# Nanobody edits against a DUF3244 domain-containing protein

The target was a DUF3244 domain-containing protein from *Phocaeicola faecicola*.

Target sequence: MKKQVLFSLLFSLLTLISADAQTFFTIENNWKNTSNKDRNSPLLSIEKGQLTISSDKTIEGLCIKIKDTTGHLISQEEICLAANSPHLIPTETLSPGKYLVEIRKGDNYILGYLEK

Starting nanobody, numbered sequentially along the chain: QVQLQESGGGLVQPGGSLRLSCAASGLTSGIIWNGWFRQAPGKEREFVAMITSSGSFTDYADSVKGRFTISRDNGKNTVYLQMDSLKPEDTAVYYCAATSDPSGGWRNVGGWESWGQGTQVTVSS

Here is the predicted structure of the unmutated complex.
Amino acid sequence: MKKQVLFSLLFSLLTLISADAQTFFTIENNWKNTSNKDRNSPLLSIEKGQLTISSDKTIEGLCIKIKDTTGHLISQEEICLAANSPHLIPTETLSPGKYLVEIRKGDNYILGYLEK
Amino acid sequence: QVQLQESGGGLVQPGGSLRLSCAASGLTSGIIWNGWFRQAPGKEREFVAMITSSGSFTDYADSVKGRFTISRDNGKNTVYLQMDSLKPEDTAVYYCAATSDPSGGWRNVGGWESWGQGTQVTVSS
Repeated sequence: MKKQVLFSLLFSLLTLISADAQTFFTIENNWKNTSNKDRNSPLLSIEKGQLTISSDKTIEGLCIKIKDTTGHLISQEEICLAANSPHLIPTETLSPGKYLVEIRKGDNYILGYLEK
Repeated sequence: QVQLQESGGGLVQPGGSLRLSCAASGLTSGIIWNGWFRQAPGKEREFVAMITSSGSFTDYADSVKGRFTISRDNGKNTVYLQMDSLKPEDTAVYYCAATSDPSGGWRNVGGWESWGQGTQVTVSS
């Protein structure tokens, strides 16, 4: 058996175990709507173990922070979220535990709960 | 300015139950989280439970999970802590807390803006 094949199989198994361990849901949604239409806040979801964020509108300068439940900052990124183009929020390097995911643009924010 | 007042503390036997209440007054419309903390003699104040103002999310310290239940009045400014299966280790002064700012995390004492004066719970055989 080639060592390359064994290493690839071990890597794939480790990735699967990490991806199966997380859940997410929204705690607070304080995204102000400037029209009379439906909710237009960004949407967060987990698909096949990956946390994603999407929107039907382009949002520039969207700040994404991951904190622990005591408020300690773990990671952050600032993105331009293109309309209808989901962005993957990196969570694969997080240790097992409980996290807050804060999505912010100015005074608008969403706070989510992530359990790895 | 938010004022918080706890009530419902007392002396109870092990295995007993108590229900604590926290009445909020003042500028309450901005509150997003309500919580309970406790402080035993000689120890630091520790997280017990939290609830969002909508009631949609709760969290508990591991030591009380399954025994304590945080709840709130629908549309009212009162939060409750139902404490069942009480143990001597639950003896403490219980404080309710409120915040309008989610940035500090709910398990961190320093993230909470308003505090009550506390109510004593004593669990003794």

All structures and outcomes here were computed predictions, and none was measured.

## The binder around target Ile27, Lys67 and Lys98

The first mutant had asparagine in place of Thr52, a CDR2 residue that only grazed target Ile27 and Glu28. Computed binding went up, and this mutant became the parent, the base for further edits and comparisons. Asn52 hydrogen-bonded to the backbone of Ile27, while binder Ile32 and Ser53 gained contacts with Glu28. The longer amide probably reached a strand backbone that threonine could not.

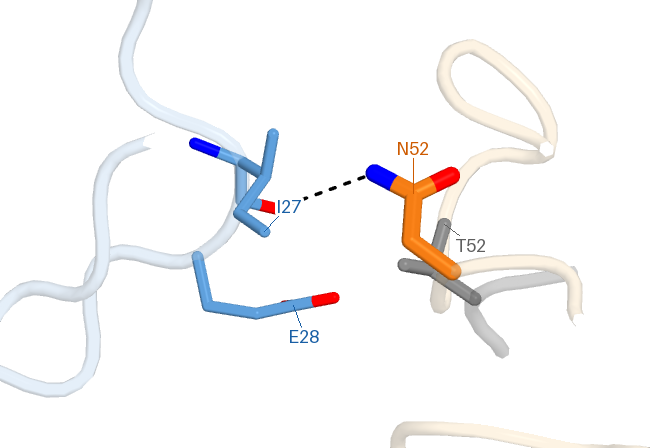
Asparagine (orange) in place of Thr52 (gray), with target Ile27 and Glu28 (blue). Here and below, any dashes link polar atoms that lie close in one sampled model; the description keeps to bonds found in a majority of the models.

Tyrosine went in place of CDR3 Ser103, whose backbone hydrogen-bonded to target Lys67. The edit was predicted to be severely damaging. The complex could not be modelled reliably, so crowding by the ring remained only a guess.

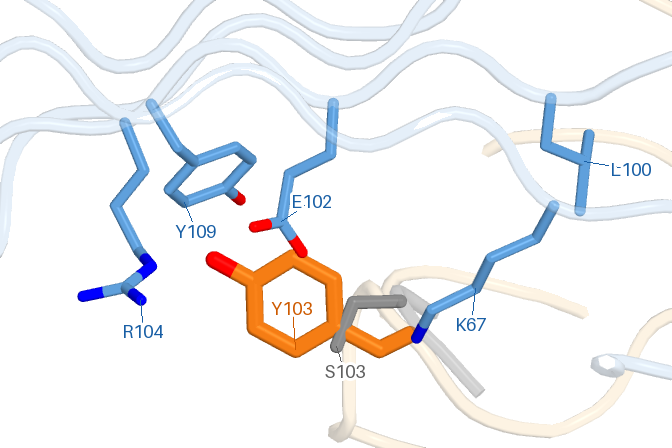
Tyrosine in place of Ser103, with target Lys67, Glu102 and Tyr109.

Serine was put in place of CDR2 Asp59, which formed a salt bridge with target Lys98. Computed binding went down sharply. Ser59 found no lasting partner, and binder Asn108 lost its hold on target Thr70, suggesting that the charge pair also steadied neighbouring contacts.

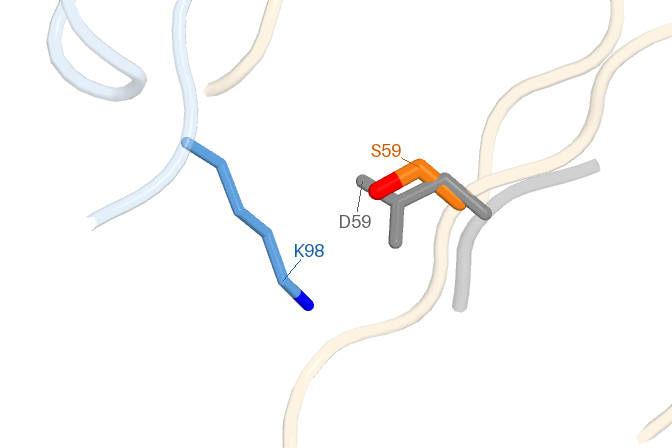
Serine in place of Asp59, with target Lys98.

## The target strands around Glu28 and Tyr109

In CDR1, asparagine went in place of Trp33, which lay against target Ile27, Glu28 and Leu111 and hydrogen-bonded to Glu28. The edit was predicted to be tolerated but was not kept. The binder shifted, and Asn33 hydrogen-bonded to target Tyr113. New contacts from binder Met50 to Tyr113, and from binder Phe57 and Thr58 to target Lys98, may have offset losses around Ile27 and Glu28.

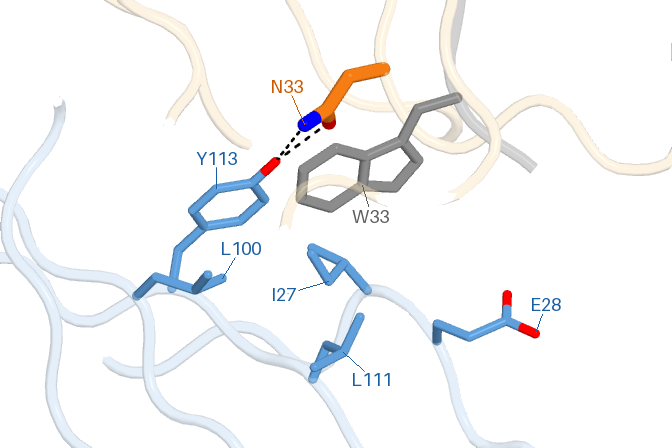
Asparagine in place of Trp33, with target Ile27, Glu28, Leu111 and Tyr113.

The next mutant carried valine in place of Asn52, the hydrogen-bond partner of the target's Ile27 backbone. Computed binding fell steeply. Valine rested against Ile27, but nonpolar contact apparently could not replace the amide's bond.

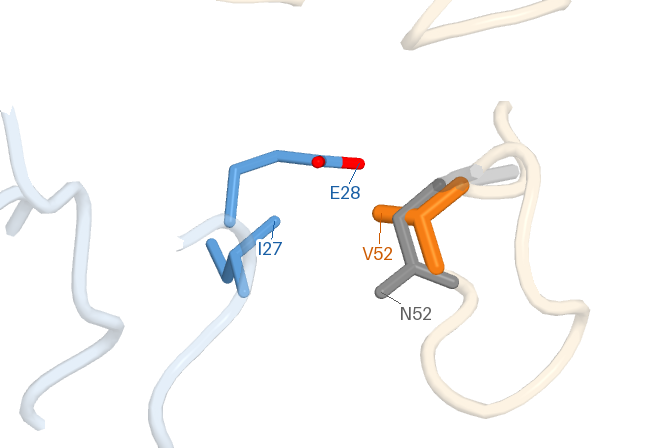
Valine in place of Asn52, with target Ile27 and Glu28.

Lysine was tried in place of CDR1 Ile32, which leaned on target Glu28. Computed binding held about level, and the parent stayed. Lys32 only brushed target Glu28, Asn30 and Tyr109, and binder Ser53 lost its hydrogen bond to Glu28. The lost contacts seemed to matter little.

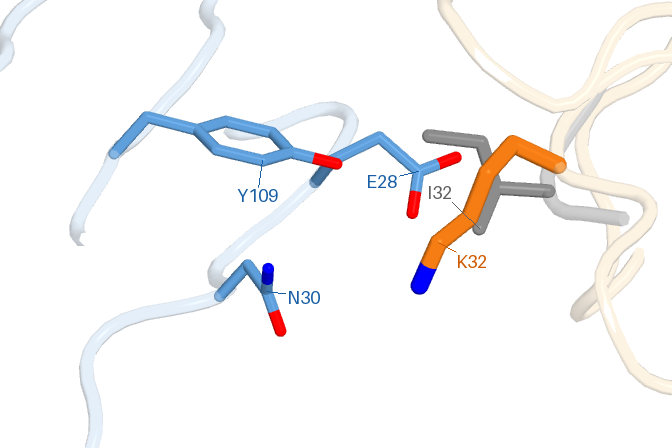
Lysine in place of Ile32, with target Glu28, Asn30 and Tyr109.

Tyrosine went in place of CDR3 Asp101, which had no consistent contact with the target. This was predicted to be damaging. Tyr101 hydrogen-bonded to target Glu102 and lay against it, Tyr109 and Leu111. Binder Ile31 met target Asn30, while binder Ile32 left target Glu28. The added contacts did not explain the decline.

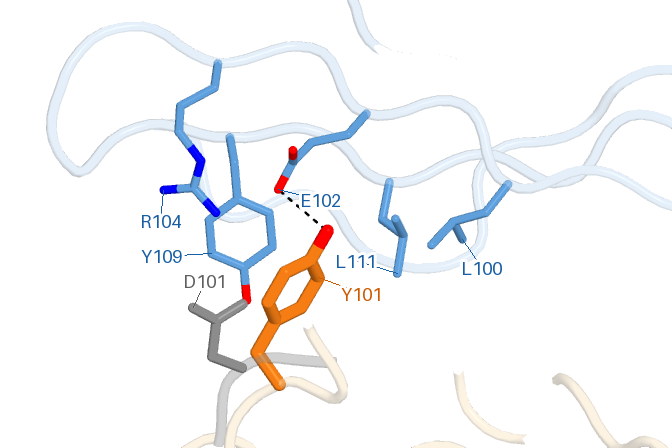
Tyrosine in place of Asp101, with target Glu102, Tyr109 and Leu111.

Isoleucine was put in place of Asn52, which bonded to the backbone of target Ile27. Computed binding dropped far below the parent's. No dependable arrangement emerged, but isoleucine, like valine, is branched and nonpolar, so the missing amide was again a plausible cause.

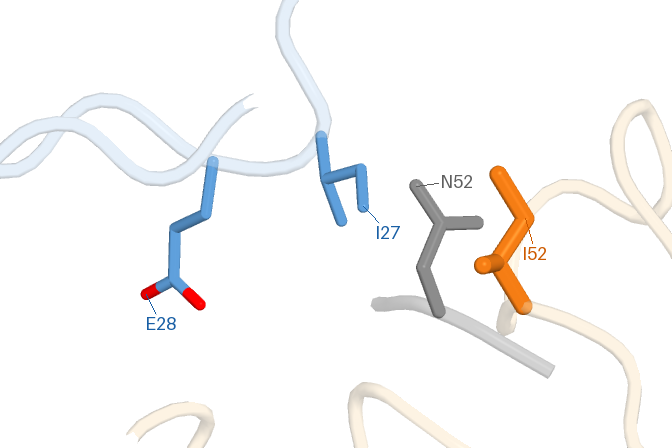
Isoleucine in place of Asn52, with target Ile27 and Glu28.

## The patch at target Phe25, Ile27 and Tyr113

Tryptophan went in place of CDR2 Phe57, whose ring nestled against target Phe25, Ile27 and Tyr113. Computed binding went down. Trp57 kept Ile27 and Tyr113 but lost Phe25, and binder Ile32 came away from target Glu28. The larger ring probably fitted this hydrophobic patch less well.

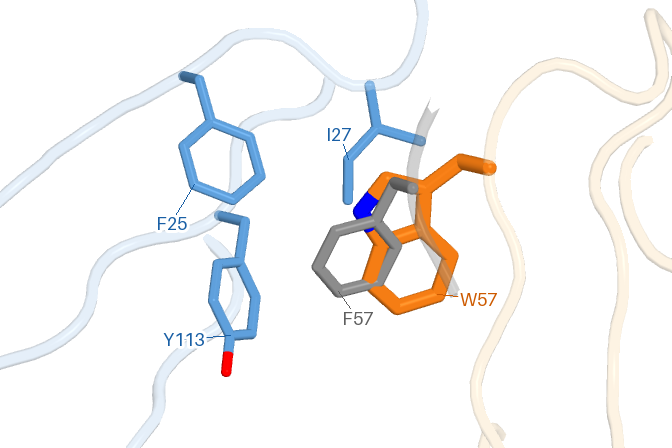
Tryptophan in place of Phe57, with target Phe25, Ile27 and Tyr113.

Tyrosine in place of Phe57 added a hydroxyl to the ring on that same patch. It was predicted to be highly damaging. Contact with target Phe25 again disappeared while Ile27 and Tyr113 remained, perhaps because the patch could not accommodate a polar tip.

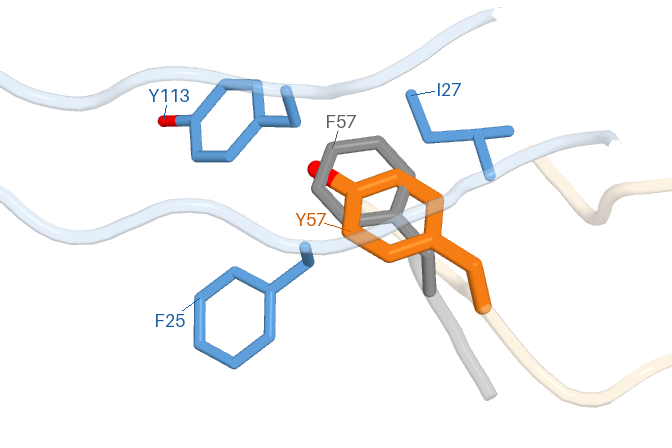
Tyrosine in place of Phe57, with target Phe25, Ile27 and Tyr113.

Methionine in place of Phe57 offered the patch a flexible hydrophobic chain. Computed binding went down by a wide margin. The model was too uncertain to show contacts, though the edits here together suggested a need for phenylalanine's particular shape.

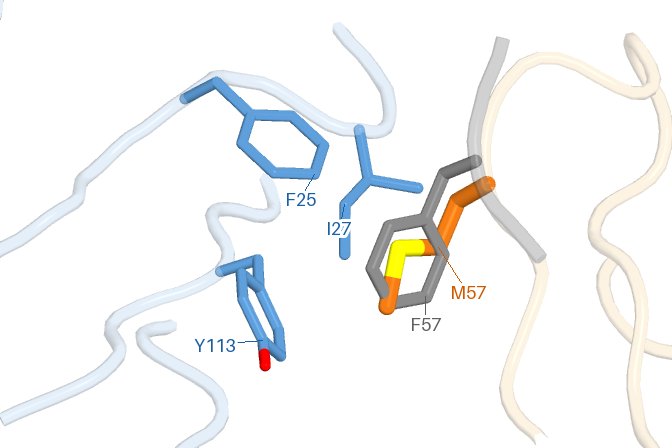
Methionine in place of Phe57, with target Phe25, Ile27 and Tyr113.

## The target's Thr69 loop and nearby Lys98

Tyrosine went in place of CDR3 Trp106, which touched target Thr69, Leu100 and Tyr113 and shared a backbone-to-backbone hydrogen bond with Thr69. The edit was predicted to be advantageous, and this mutant became the parent. Tyr106 kept all but the Tyr113 contact, and binder Asp59 now also pressed against target Lys98. The smaller ring may have let this region settle closer.

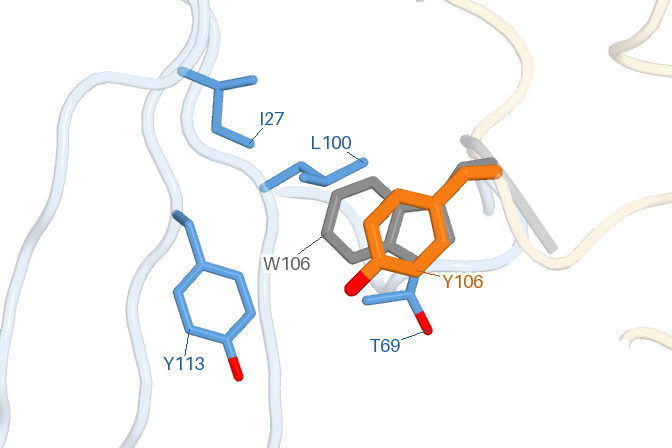
Tyrosine in place of Trp106, with target Thr69, Leu100 and Tyr113.

Glycine was put in place of Asp59, which both touched and formed a salt bridge with target Lys98. Computed binding went down. Gly59 made no stable contact, pointing, as serine had, to the value of the negative charge.

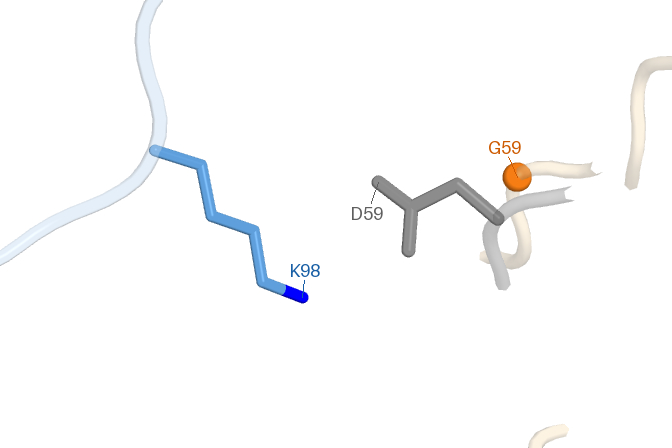
Glycine in place of Asp59, with target Lys98.

One mutant combined arginine in place of Ile32, glutamate in place of Asp59 and glutamine in place of CDR3 Arg107. In the parent, Ile32 skimmed target Glu28 and Tyr109, and Asp59 paired with target Lys98. Arg107 hydrogen-bonded to target Thr69, touched it and Thr70, and sat near the like-charged Lys98.

The combination was predicted to be tolerated and was not carried forward. Arg32 lay against Glu28, while Glu59 kept the salt bridge and added a hydrogen bond to target Tyr113. Gln107 retained the Thr69 bonds, shedding both the Thr70 contact and the charge near Lys98. Gains and losses may have cancelled, but the edits could not be judged separately.

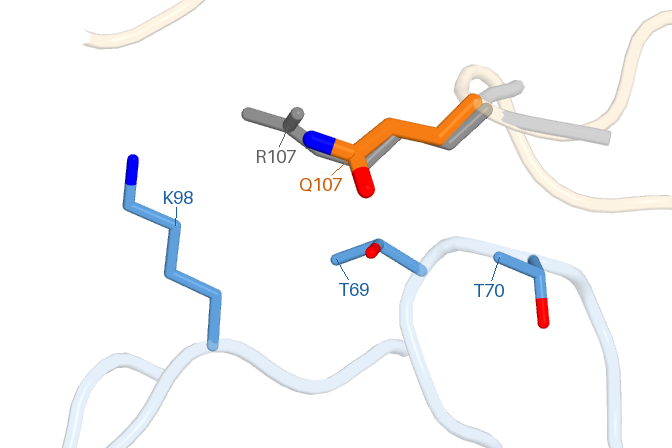
Glutamine in place of Arg107, with target Thr69, Thr70 and Lys98.

## The binder loops across the target strands

Another mutant had lysine in place of Ile32, phenylalanine in place of Trp33 and threonine in place of CDR2 Ser56. Trp33 hydrogen-bonded to target Glu28 and touched Leu111. Ile32 only grazed target Glu28 and Tyr109, as Ser56 did target Phe25.

Computed binding went up, and all three edits entered the parent. Phe33 gave up the hydrogen bond and lay against target Ile27 and Leu111, while Lys32 and Thr56 remained peripheral. A nonpolar ring plausibly suited those aliphatic partners, although no single edit could be credited.

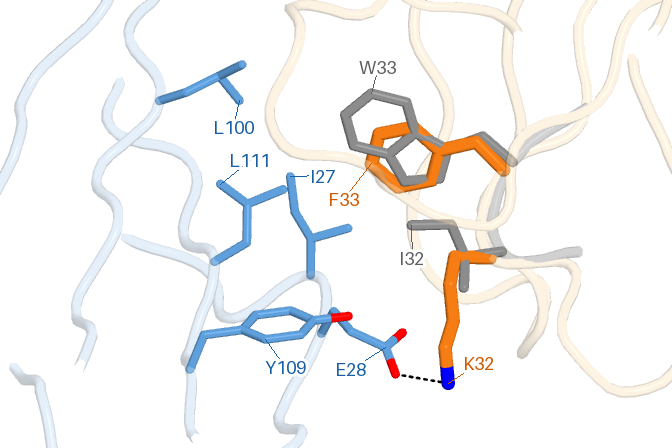
Phenylalanine in place of Trp33 and lysine in place of Ile32, with target Ile27, Glu28, Tyr109 and Leu111.

Arginine went in place of Ser103, whose backbone bonded to target Lys67. The edit was predicted to be strongly damaging and was discarded. Arg103 sat against the like-charged target Arg104. New contacts formed, including a salt bridge from binder Asp101 to Arg104, but binder Asp59 lost its bridge to target Lys98 and binder Tyr106 its backbone bond to target Thr69. Given the earlier result with tyrosine here, bulk was a likely cause, perhaps compounded by repulsion.

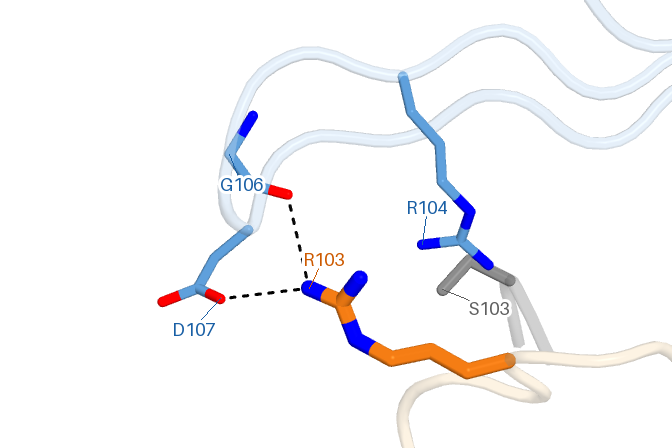
Arginine in place of Ser103, with the parent laid onto the new pose and target Arg104, Gly106 and Asp107 drawn.

## The whole interface

The best design carried Lys32, Phe33, Asn52, Thr56 and Tyr106, and its computed binding was far above that of the starting nanobody.

Final sequence: QVQLQESGGGLVQPGGSLRLSCAASGLTSGIKFNGWFRQAPGKEREFVAMINSSGTFTDYADSVKGRFTISRDNGKNTVYLQMDSLKPEDTAVYYCAATSDPSGGYRNVGGWESWGQGTQVTVSS

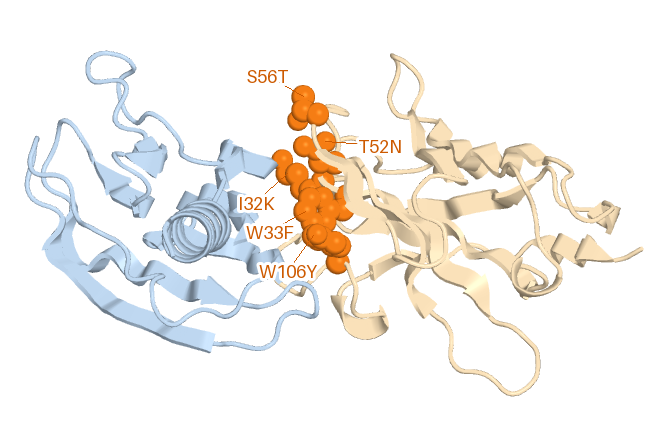
The final complex, with the target pale blue, the binder pale orange and the side chains that differ from the start as orange spheres.

Along the target strands, the predictions favored asparagine at binder position 52 to bond with the Ile27 backbone, phenylalanine at 57 to cover Phe25, Ile27 and Tyr113, and an acidic residue at 59 to pair with Lys98. In CDR3, they favored a small serine at 103 by target Lys67 and tyrosine over tryptophan at 106, with binder residues 106 to 108 holding the target's Thr69–Thr70 loop, largely through backbone hydrogen bonds. Binder positions 32 and 33 were more permissive.

The predictions argued against branched nonpolar residues at binder position 52, larger rings or methionine at 57, loss of the charge at 59, tyrosine at 101 and bulky side chains at 103.